The starting design was a 63-residue helical minibinder aimed at a bacterial solute-binding protein family 5 domain-containing protein. All structures and binding outcomes here were computed, and none came from an assay.

Target: MINSHFQAVEKTINDDPLVITFDLERIYTSQIRAYIKGKINFADGTSLALFQHVQIAENGLDITDYRYHYMNADGQMIFRYDNAPHHREIETFPHHKHLQTGLQCAIMPTVKDILREIDLIIMEALI

Starting binder: MRRRRRRVRERTLAMAANRSASPEEVDAELEELYEAFGDSEDDADYDEYMFLKYTILAAYGRA

This is the structural model for those sequences.
């Protein structure tokens, strides 16, 4: 269950035509818990730092912690999605999105959602 | 800061080794880990946060 989930994450990244390179590492902390982390580099020089911790639960696989940190070539944040429980005032707590303009409500995105958003940002900058 | 991060790292690892803290003390330590490491634009700091978080949670049977 964990391995097939991480294989699907890697396939989603590998299938994105704007991804130039990526380097991901799986760390298994127990038989039922693991995380995948690494960096994805895009054609325009931007990058995504990806982190996702999962565990096996009674109803399937739970994503317990995530951070999707998208940066320009200078390493400055363009956006960051994470679920750290420090913004109790927002309606989507603990899920949230950081922009240079501030914090936004956000539901938990999939990796495919993240890549779609990045692809749109890259394509918009070309016009 | 580096001194805060060193202090928090050492305390987390000591708590994981000794396993004498209450659930409330572990929860407080998780907050300190986030503030010291996890609330950072540097992804290496987030890596450290997650390592320490799951080290202490595993030691207390919570992960």
């Amino acid at each position: 269950m964990i391995n097939s989930h991480f294989q699907a994450v890697e396939k989603t990244i590998n299938d994105d035509p704007l991804v130039i390179t990526f380097d991901l590492e799986r760390i298994y902390t127990s038989q039922i818990r693991a995380y995948i982390k690494g960096k994805i580099n895009f054609a325009d020089g931007t990058s995504l730092a990806l982190f996702q911790h999962v565990q096996i639960a009674e109803n399937g696989l739970d994503i317990t912690d995530y951070r999707y940190h998208y940066m320009n070539a200078d390493g400055q944040m363009i956006f960051r999605y994470d679920n750290a429980p420090h913004h109790r005032e927002i309606e989507t707590f603990p899920h949230h999105k950081h922009l240079q303009t501030g914090l936004q409500c956000a539901i938990m995105p999939t990796v495919k959602d993240i890549l779609r958003e990045i692809d749109l940002i890259i394509m918009e900058a070309l016009i | 800061m580096r001194r805060r991060r060193r202090r928090v790292r050492e305390r987390t690892l000591a708590m994981a080794a000794n396993r004498s803290a209450s659930p409330e003390e572990v929860d407080a330590e998780l907050e300190e880990l986030y503030e010291a490491f996890g609330d950072s634009e540097d992804d290496a700091d987030y890596d450290e946060y997650m390592f320490l978080k799951y080290t202490i949670l595993a030691a207390y049977g919570r992960a």

The binder's third helix lay across the target's strands. Its Tyr46 and Met50 packed on target Phe51, and its Tyr54 on target His53 and Asp65. Binder Asp43, Asp47 and Lys53 formed salt bridges with target Arg67, Lys37 and Asp65, respectively. From the second helix, Glu31 and Tyr34 met the target loop around His86, while the backbone of Ser40, in the connecting loop, hydrogen-bonded to target Arg67.

## Round 1

With p.Gly38Met/p.Glu41Lys/p.Asp43Met, predicted affinity stayed about level, so the start remained the working design. Met43 gave up the aspartate's bonds to target Arg67 and His69, and Lys41 found no steady partner. However, Met38 in the second helix packed on target Phe51 and Arg67, and the pose shifted. New packing may have offset the lost polar contacts.

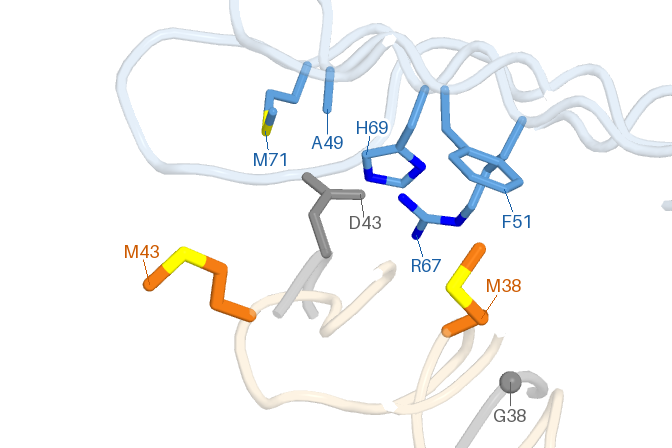
p.Asp43Met and p.Gly38Met near target Phe51, Arg67 and His69, with old side chains gray, new ones orange and target residues blue. In every panel, a dashed line is a polar contact in that particular model; only those that persist from model to model count as bonds in the text.

## Round 2

The predicted effect of p.Val8Ile/p.Glu31Asp/p.Glu41Asp was that binding got neither stronger nor weaker, and the set was dropped. Position 8, in the first helix, had no steady target contact either way. The shorter Asp31 lost the hydrogen bond to target His86, while loop residue Asp41 gained a salt bridge to target Arg80, plausibly an even trade.

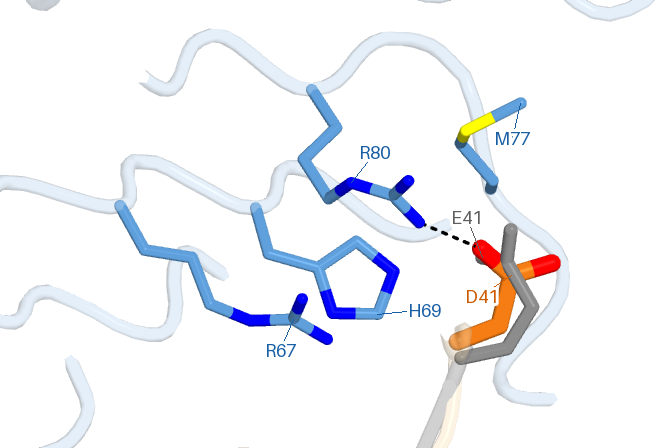
p.Glu41Asp beside target Arg67, His69 and Arg80.

## Round 3

Given p.Tyr54Ser, the variant was expected to surpass the working design, and it took over. Serine surrendered the ring's contacts with target His53 and Asp65 and touched target Thr29 instead. Elsewhere, binder Met50 reached target His53, Asp43 reached target Phe51, and the Glu41 backbone bonded to target Arg67. The gain may have come from this resettling more than from serine itself.

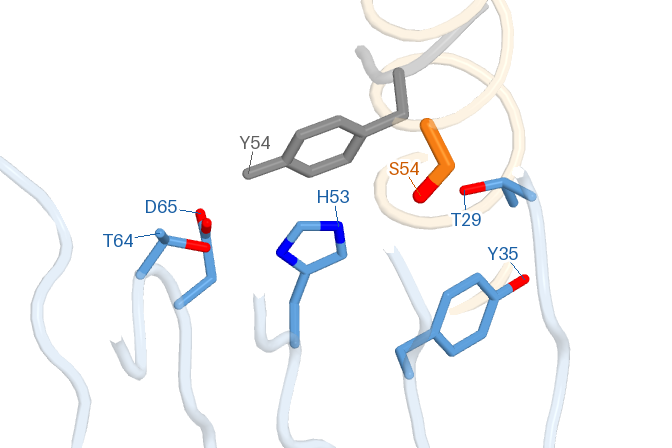
p.Tyr54Ser among target Thr29, His53 and Asp65.

## Round 4

Predicted binding under p.Tyr46Trp was impaired, and the mutation was not kept. Tyr46 had packed on target Phe51 and Arg67, but the tryptophan variant gave no trustworthy pose. The larger ring may have lacked room in this background, though there were no contacts to confirm it.

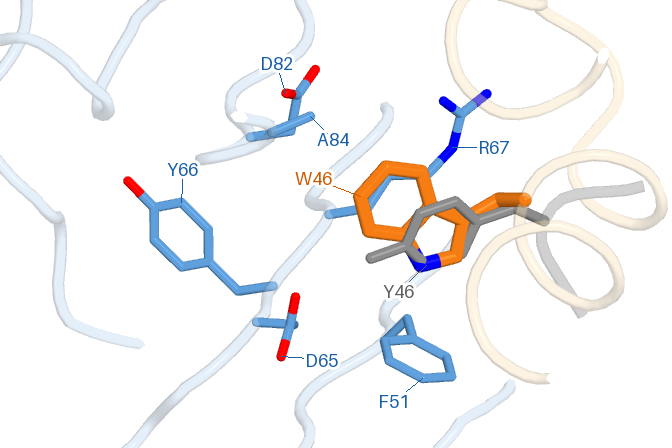
p.Tyr46Trp with target Phe51, Arg67, Asp82 and Ala84.

## Round 5

Putting p.Tyr34Phe/p.Tyr49Asn/p.Phe51Ile on the binder sent predicted binding down, so the working design stood. Tyr34 had packed on target Ala84 and His86, whereas binder Tyr49 and Phe51 only grazed the target. The variant could not be placed reliably. Losing two aromatics might have unsettled the third helix, but no single mutation could be blamed.

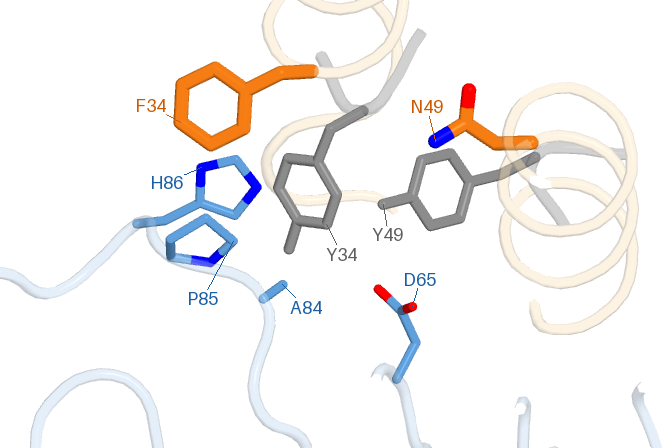
p.Tyr34Phe and p.Tyr49Asn with target Asp65, Ala84 and His86.

## Round 6

In the model, p.Ser54Leu appeared to improve binding, and it was carried forward. Leucine exchanged serine's contact with target Thr29 for packing on target Tyr35 and His53, rings that probably suited a larger nonpolar neighbor. Binder Met50 also packed on target Phe51, and the Ala63 backbone bonded to target Arg33, although Asp43 and Asp47 lost some packing.

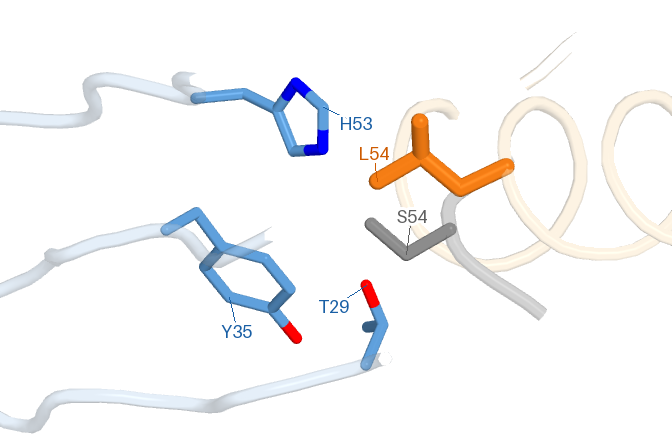
p.Ser54Leu near target Thr29, Tyr35 and His53.

## Round 7

After p.Arg5Lys, affinity was predicted to stay put, and the working design was unchanged. The swap preserved a positive charge in the first helix, where neither side chain held a target contact.

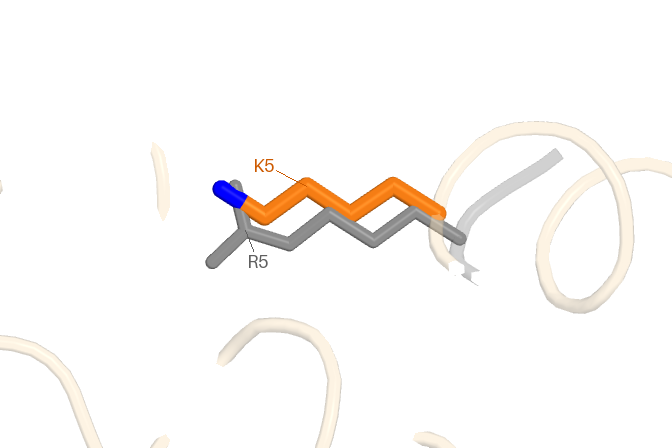
p.Arg5Lys, with no target residue near enough to draw.

## Round 8

The predicted effect of p.Asp43His was weaker binding, so aspartate stayed. At this third-helix position it had formed a salt bridge with target Arg67 and a hydrogen bond with target His69. Histidine still hydrogen-bonded to the arginine but lost both of those interactions, and binder Glu41 lost its bonds to target Arg67 and Arg80. A carboxylate seemed the better match for this basic patch.

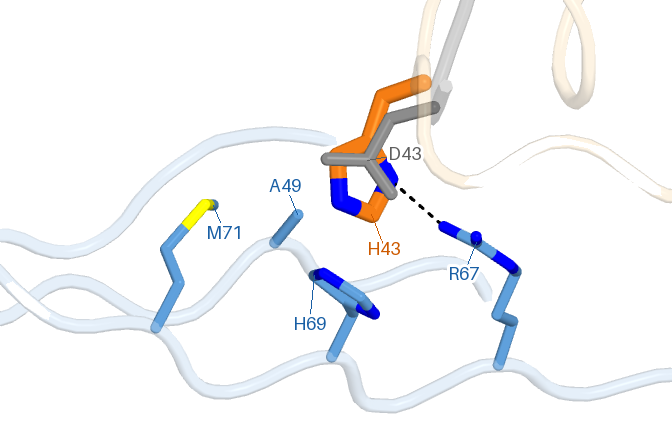
p.Asp43His beside target Ala49, Arg67 and His69.

## Round 9

Given p.Glu31Val/p.Glu41Asp/p.Ala63Leu, the variant was expected to fall short of the working design and was set aside. Val31 lost a faint touch on target His86. Asp41 kept the salt bridge to target Arg80 but not the backbone bond to target Arg67, and terminal Leu63 packed on target Arg33 in place of a backbone bond. The two missing hydrogen bonds were a possible cause.

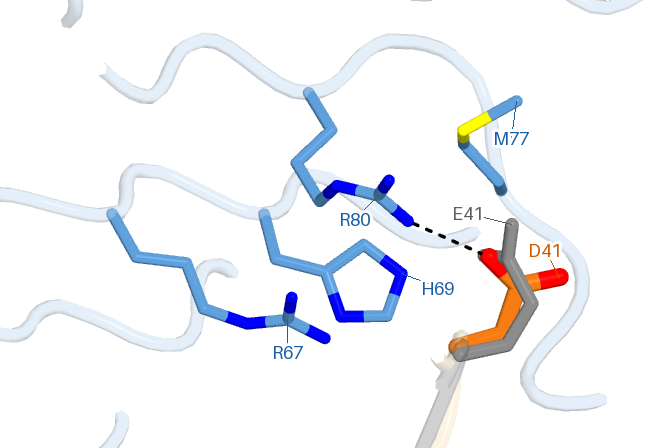
p.Glu41Asp with target Arg67, Met77 and Arg80.

## Round 10

Modelled binding under p.Tyr34Pro/p.Ala63Glu was preserved, and neither mutation was adopted. Pro34 packed on target Pro85 instead of Ala84 and His86, while Glu63 only brushed target Arg33. Binder Gly38 and Asp39 picked up contacts with target His86, perhaps compensating. A large ring at position 34 seemed dispensable.

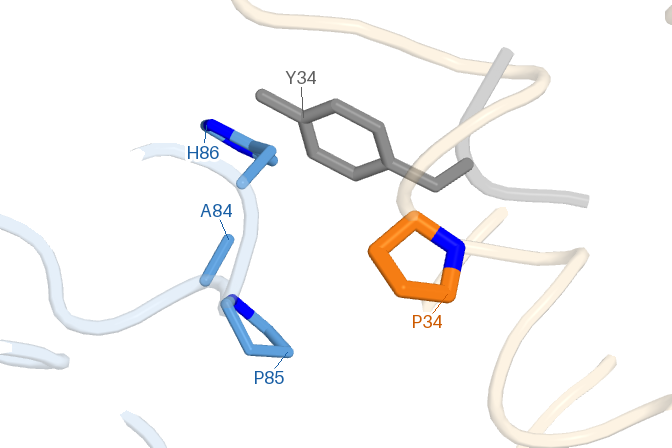
p.Tyr34Pro against target Ala84, Pro85 and His86.

## Round 11

With p.Tyr34Phe/p.Ser40Asp/p.Leu54Pro on the binder, predicted binding fell sharply, and the set was discarded. No dependable pose emerged. All three original residues had touched the target, at its His86 loop, Arg67 and the Tyr35/His53 pair, respectively. Proline inside the third helix was a natural suspect because it interrupts helical hydrogen bonding, but Phe34 had also been present in round 5.

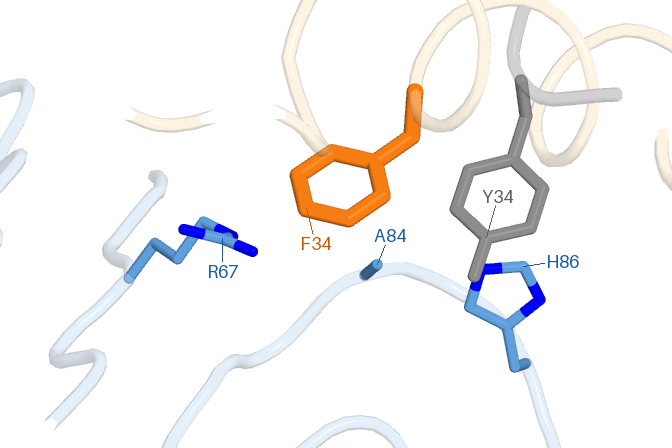
p.Tyr34Phe near target Arg67, Ala84 and His86.

## Round 12

The pair p.Tyr34Val/p.Tyr46Trp appeared to improve computed binding and joined the working design. Trp46 kept tyrosine's packing on target Phe51 and Arg67 and added target Tyr66, Asp82 and Ala84. Val34 left target Ala84 and packed on Pro85 and His86. Binder Asp39 gained a salt bridge to target Arg80, while Glu41 lost its own.

Tryptophan had fared poorly in round 4, so shrinking residue 34 may have freed room near target Ala84. That remained an inference, since position 54 also differed and Val34 was never tried alone.

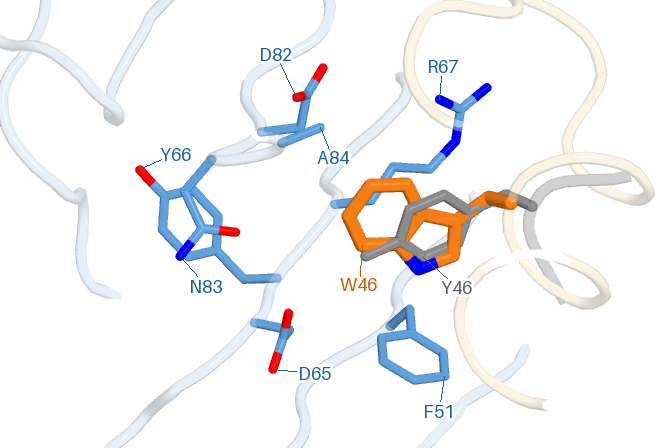
p.Tyr46Trp among target Phe51, Tyr66, Arg67, Asp82 and Ala84.

## Round 13

With p.Glu41Asp alone, predicted affinity held steady, so glutamate remained. Aspartate kept the backbone bond to target Arg67 and added a salt bridge to target Arg80, but binder Asp39 lost a hydrogen bond to target His87. The loop seemed to redistribute its contacts without a net benefit.

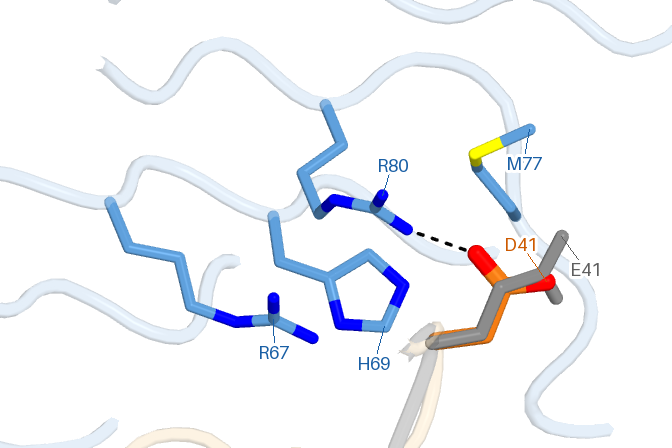
p.Glu41Asp facing target Arg67 and Arg80.

## Round 14

The computed effect of p.Glu35Arg was weaker binding, and the mutation was not retained. Glu35, in the second helix, had only skimmed target His86, and arginine made no steady contact. So small a change in contacts did not explain the drop.

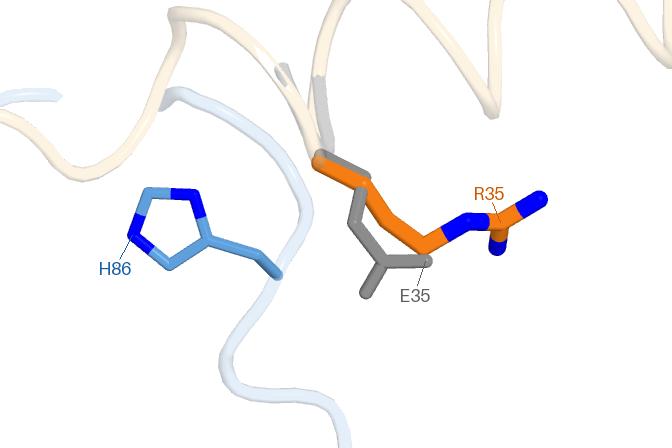
p.Glu35Arg near target His86.

## Round 15

Given p.Glu41Asp/p.Leu54Tyr/p.Thr55Glu, the variant was expected to outdo the working design, and all three were kept. Tyr54 traded leucine's contact with target Tyr35 for packing on target Arg33 and Asp65, retained His53, and hydrogen-bonded to target Thr64 and Asp65. Asp41 again paired with target Arg80, while position 55 had no steady contact before or after.

Asp41 alone had been neutral, which pointed toward tyrosine without excluding Glu55 or a joint effect. Removing the same tyrosine had helped in round 3, so its value probably depended on the surrounding interface.

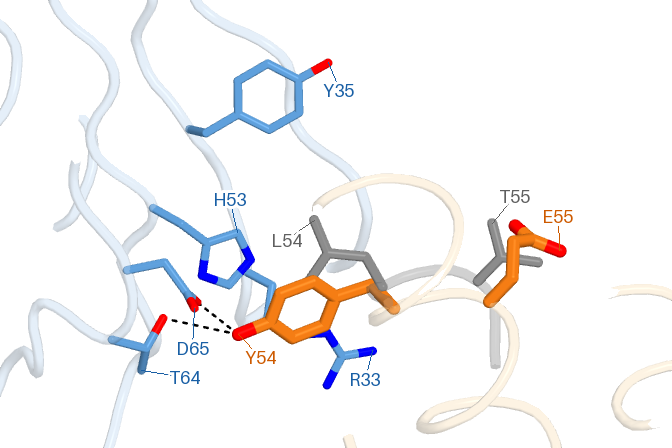
p.Leu54Tyr and p.Thr55Glu with target Arg33, His53, Thr64 and Asp65.

## Round 16

Predicted binding under p.Ala21Gly was essentially unchanged, and alanine stayed. This binder loop position made no steady target contact with or without its methyl group.

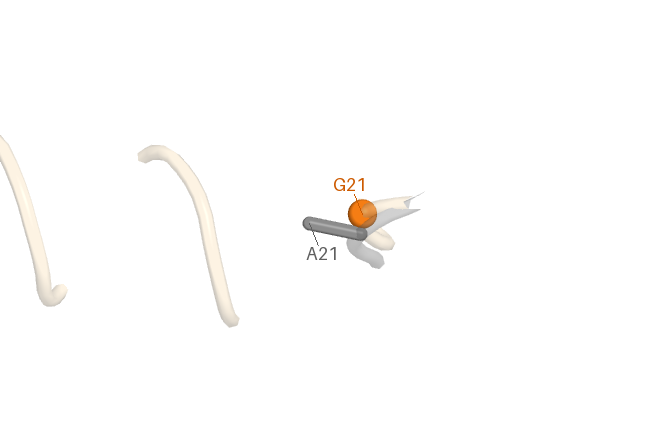
p.Ala21Gly, with no target residue in drawing range.

## Round 17

Placing p.Arg5Lys/p.Ala21Gly/p.Glu35Arg on the binder left predicted binding flat, so none was adopted. Positions 5 and 21 still lacked steady contacts, and Arg35 grazed target His86 much as glutamate had. The drop in round 14 did not recur, arguing against a general penalty for arginine there.

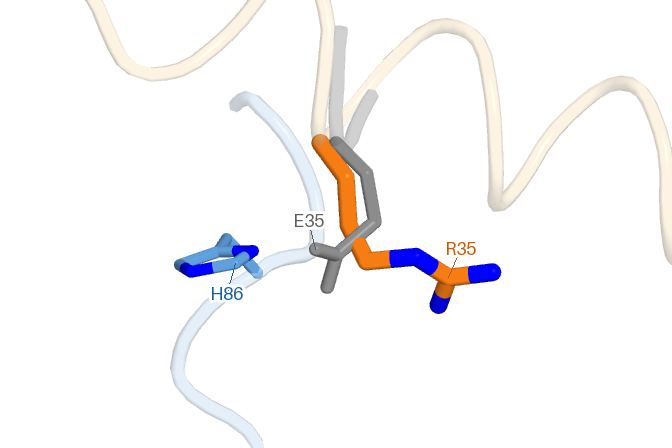
p.Glu35Arg alongside target His86.

## The resulting design

The best design came from round 15, with a confidently modelled interface and far better predicted binding than the start. Its net changes were p.Tyr34Val/p.Glu41Asp/p.Tyr46Trp/p.Thr55Glu, position 54 having returned to tyrosine.

Final binder: MRRRRRRVRERTLAMAANRSASPEEVDAELEELVEAFGDSDDDADWDEYMFLKYEILAAYGRA

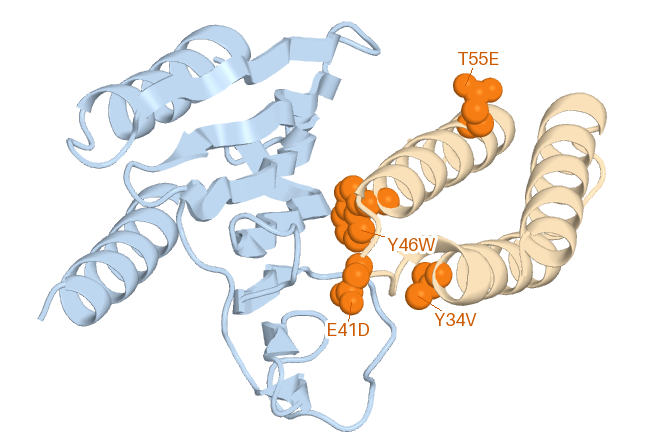
The final complex, with the target pale blue, the binder pale orange and side chains differing from the start as orange spheres.

The predictions favored a third helix that covered target Phe51 with Trp46 and Met50, provided the tryptophan came with a compact neighbor such as Val34 against target Pro85 and His86. In that setting, they favored Tyr54, whose ring could pack on target His53 while its hydroxyl offered hydrogen bonding near Thr64 and Asp65.

Around this core, the favored design matched charges: binder Asp43 with target Arg67, Asp39 and Asp41 with target Arg80, Glu31 with target Arg88, Asp47 with target Lys37, and Lys53 with target Asp65. It also kept backbone bonds from positions 40 and 41 to target Arg67, and from 63 to target Arg33.

Conservative swaps away from the interface offered no predicted gain. The models argued against histidine at 43, against Trp46 while Tyr34 and Ser54 were present and, less certainly because they came in groups, against Phe34, proline at 54 and stripping the binder's aromatics at 49 and 51.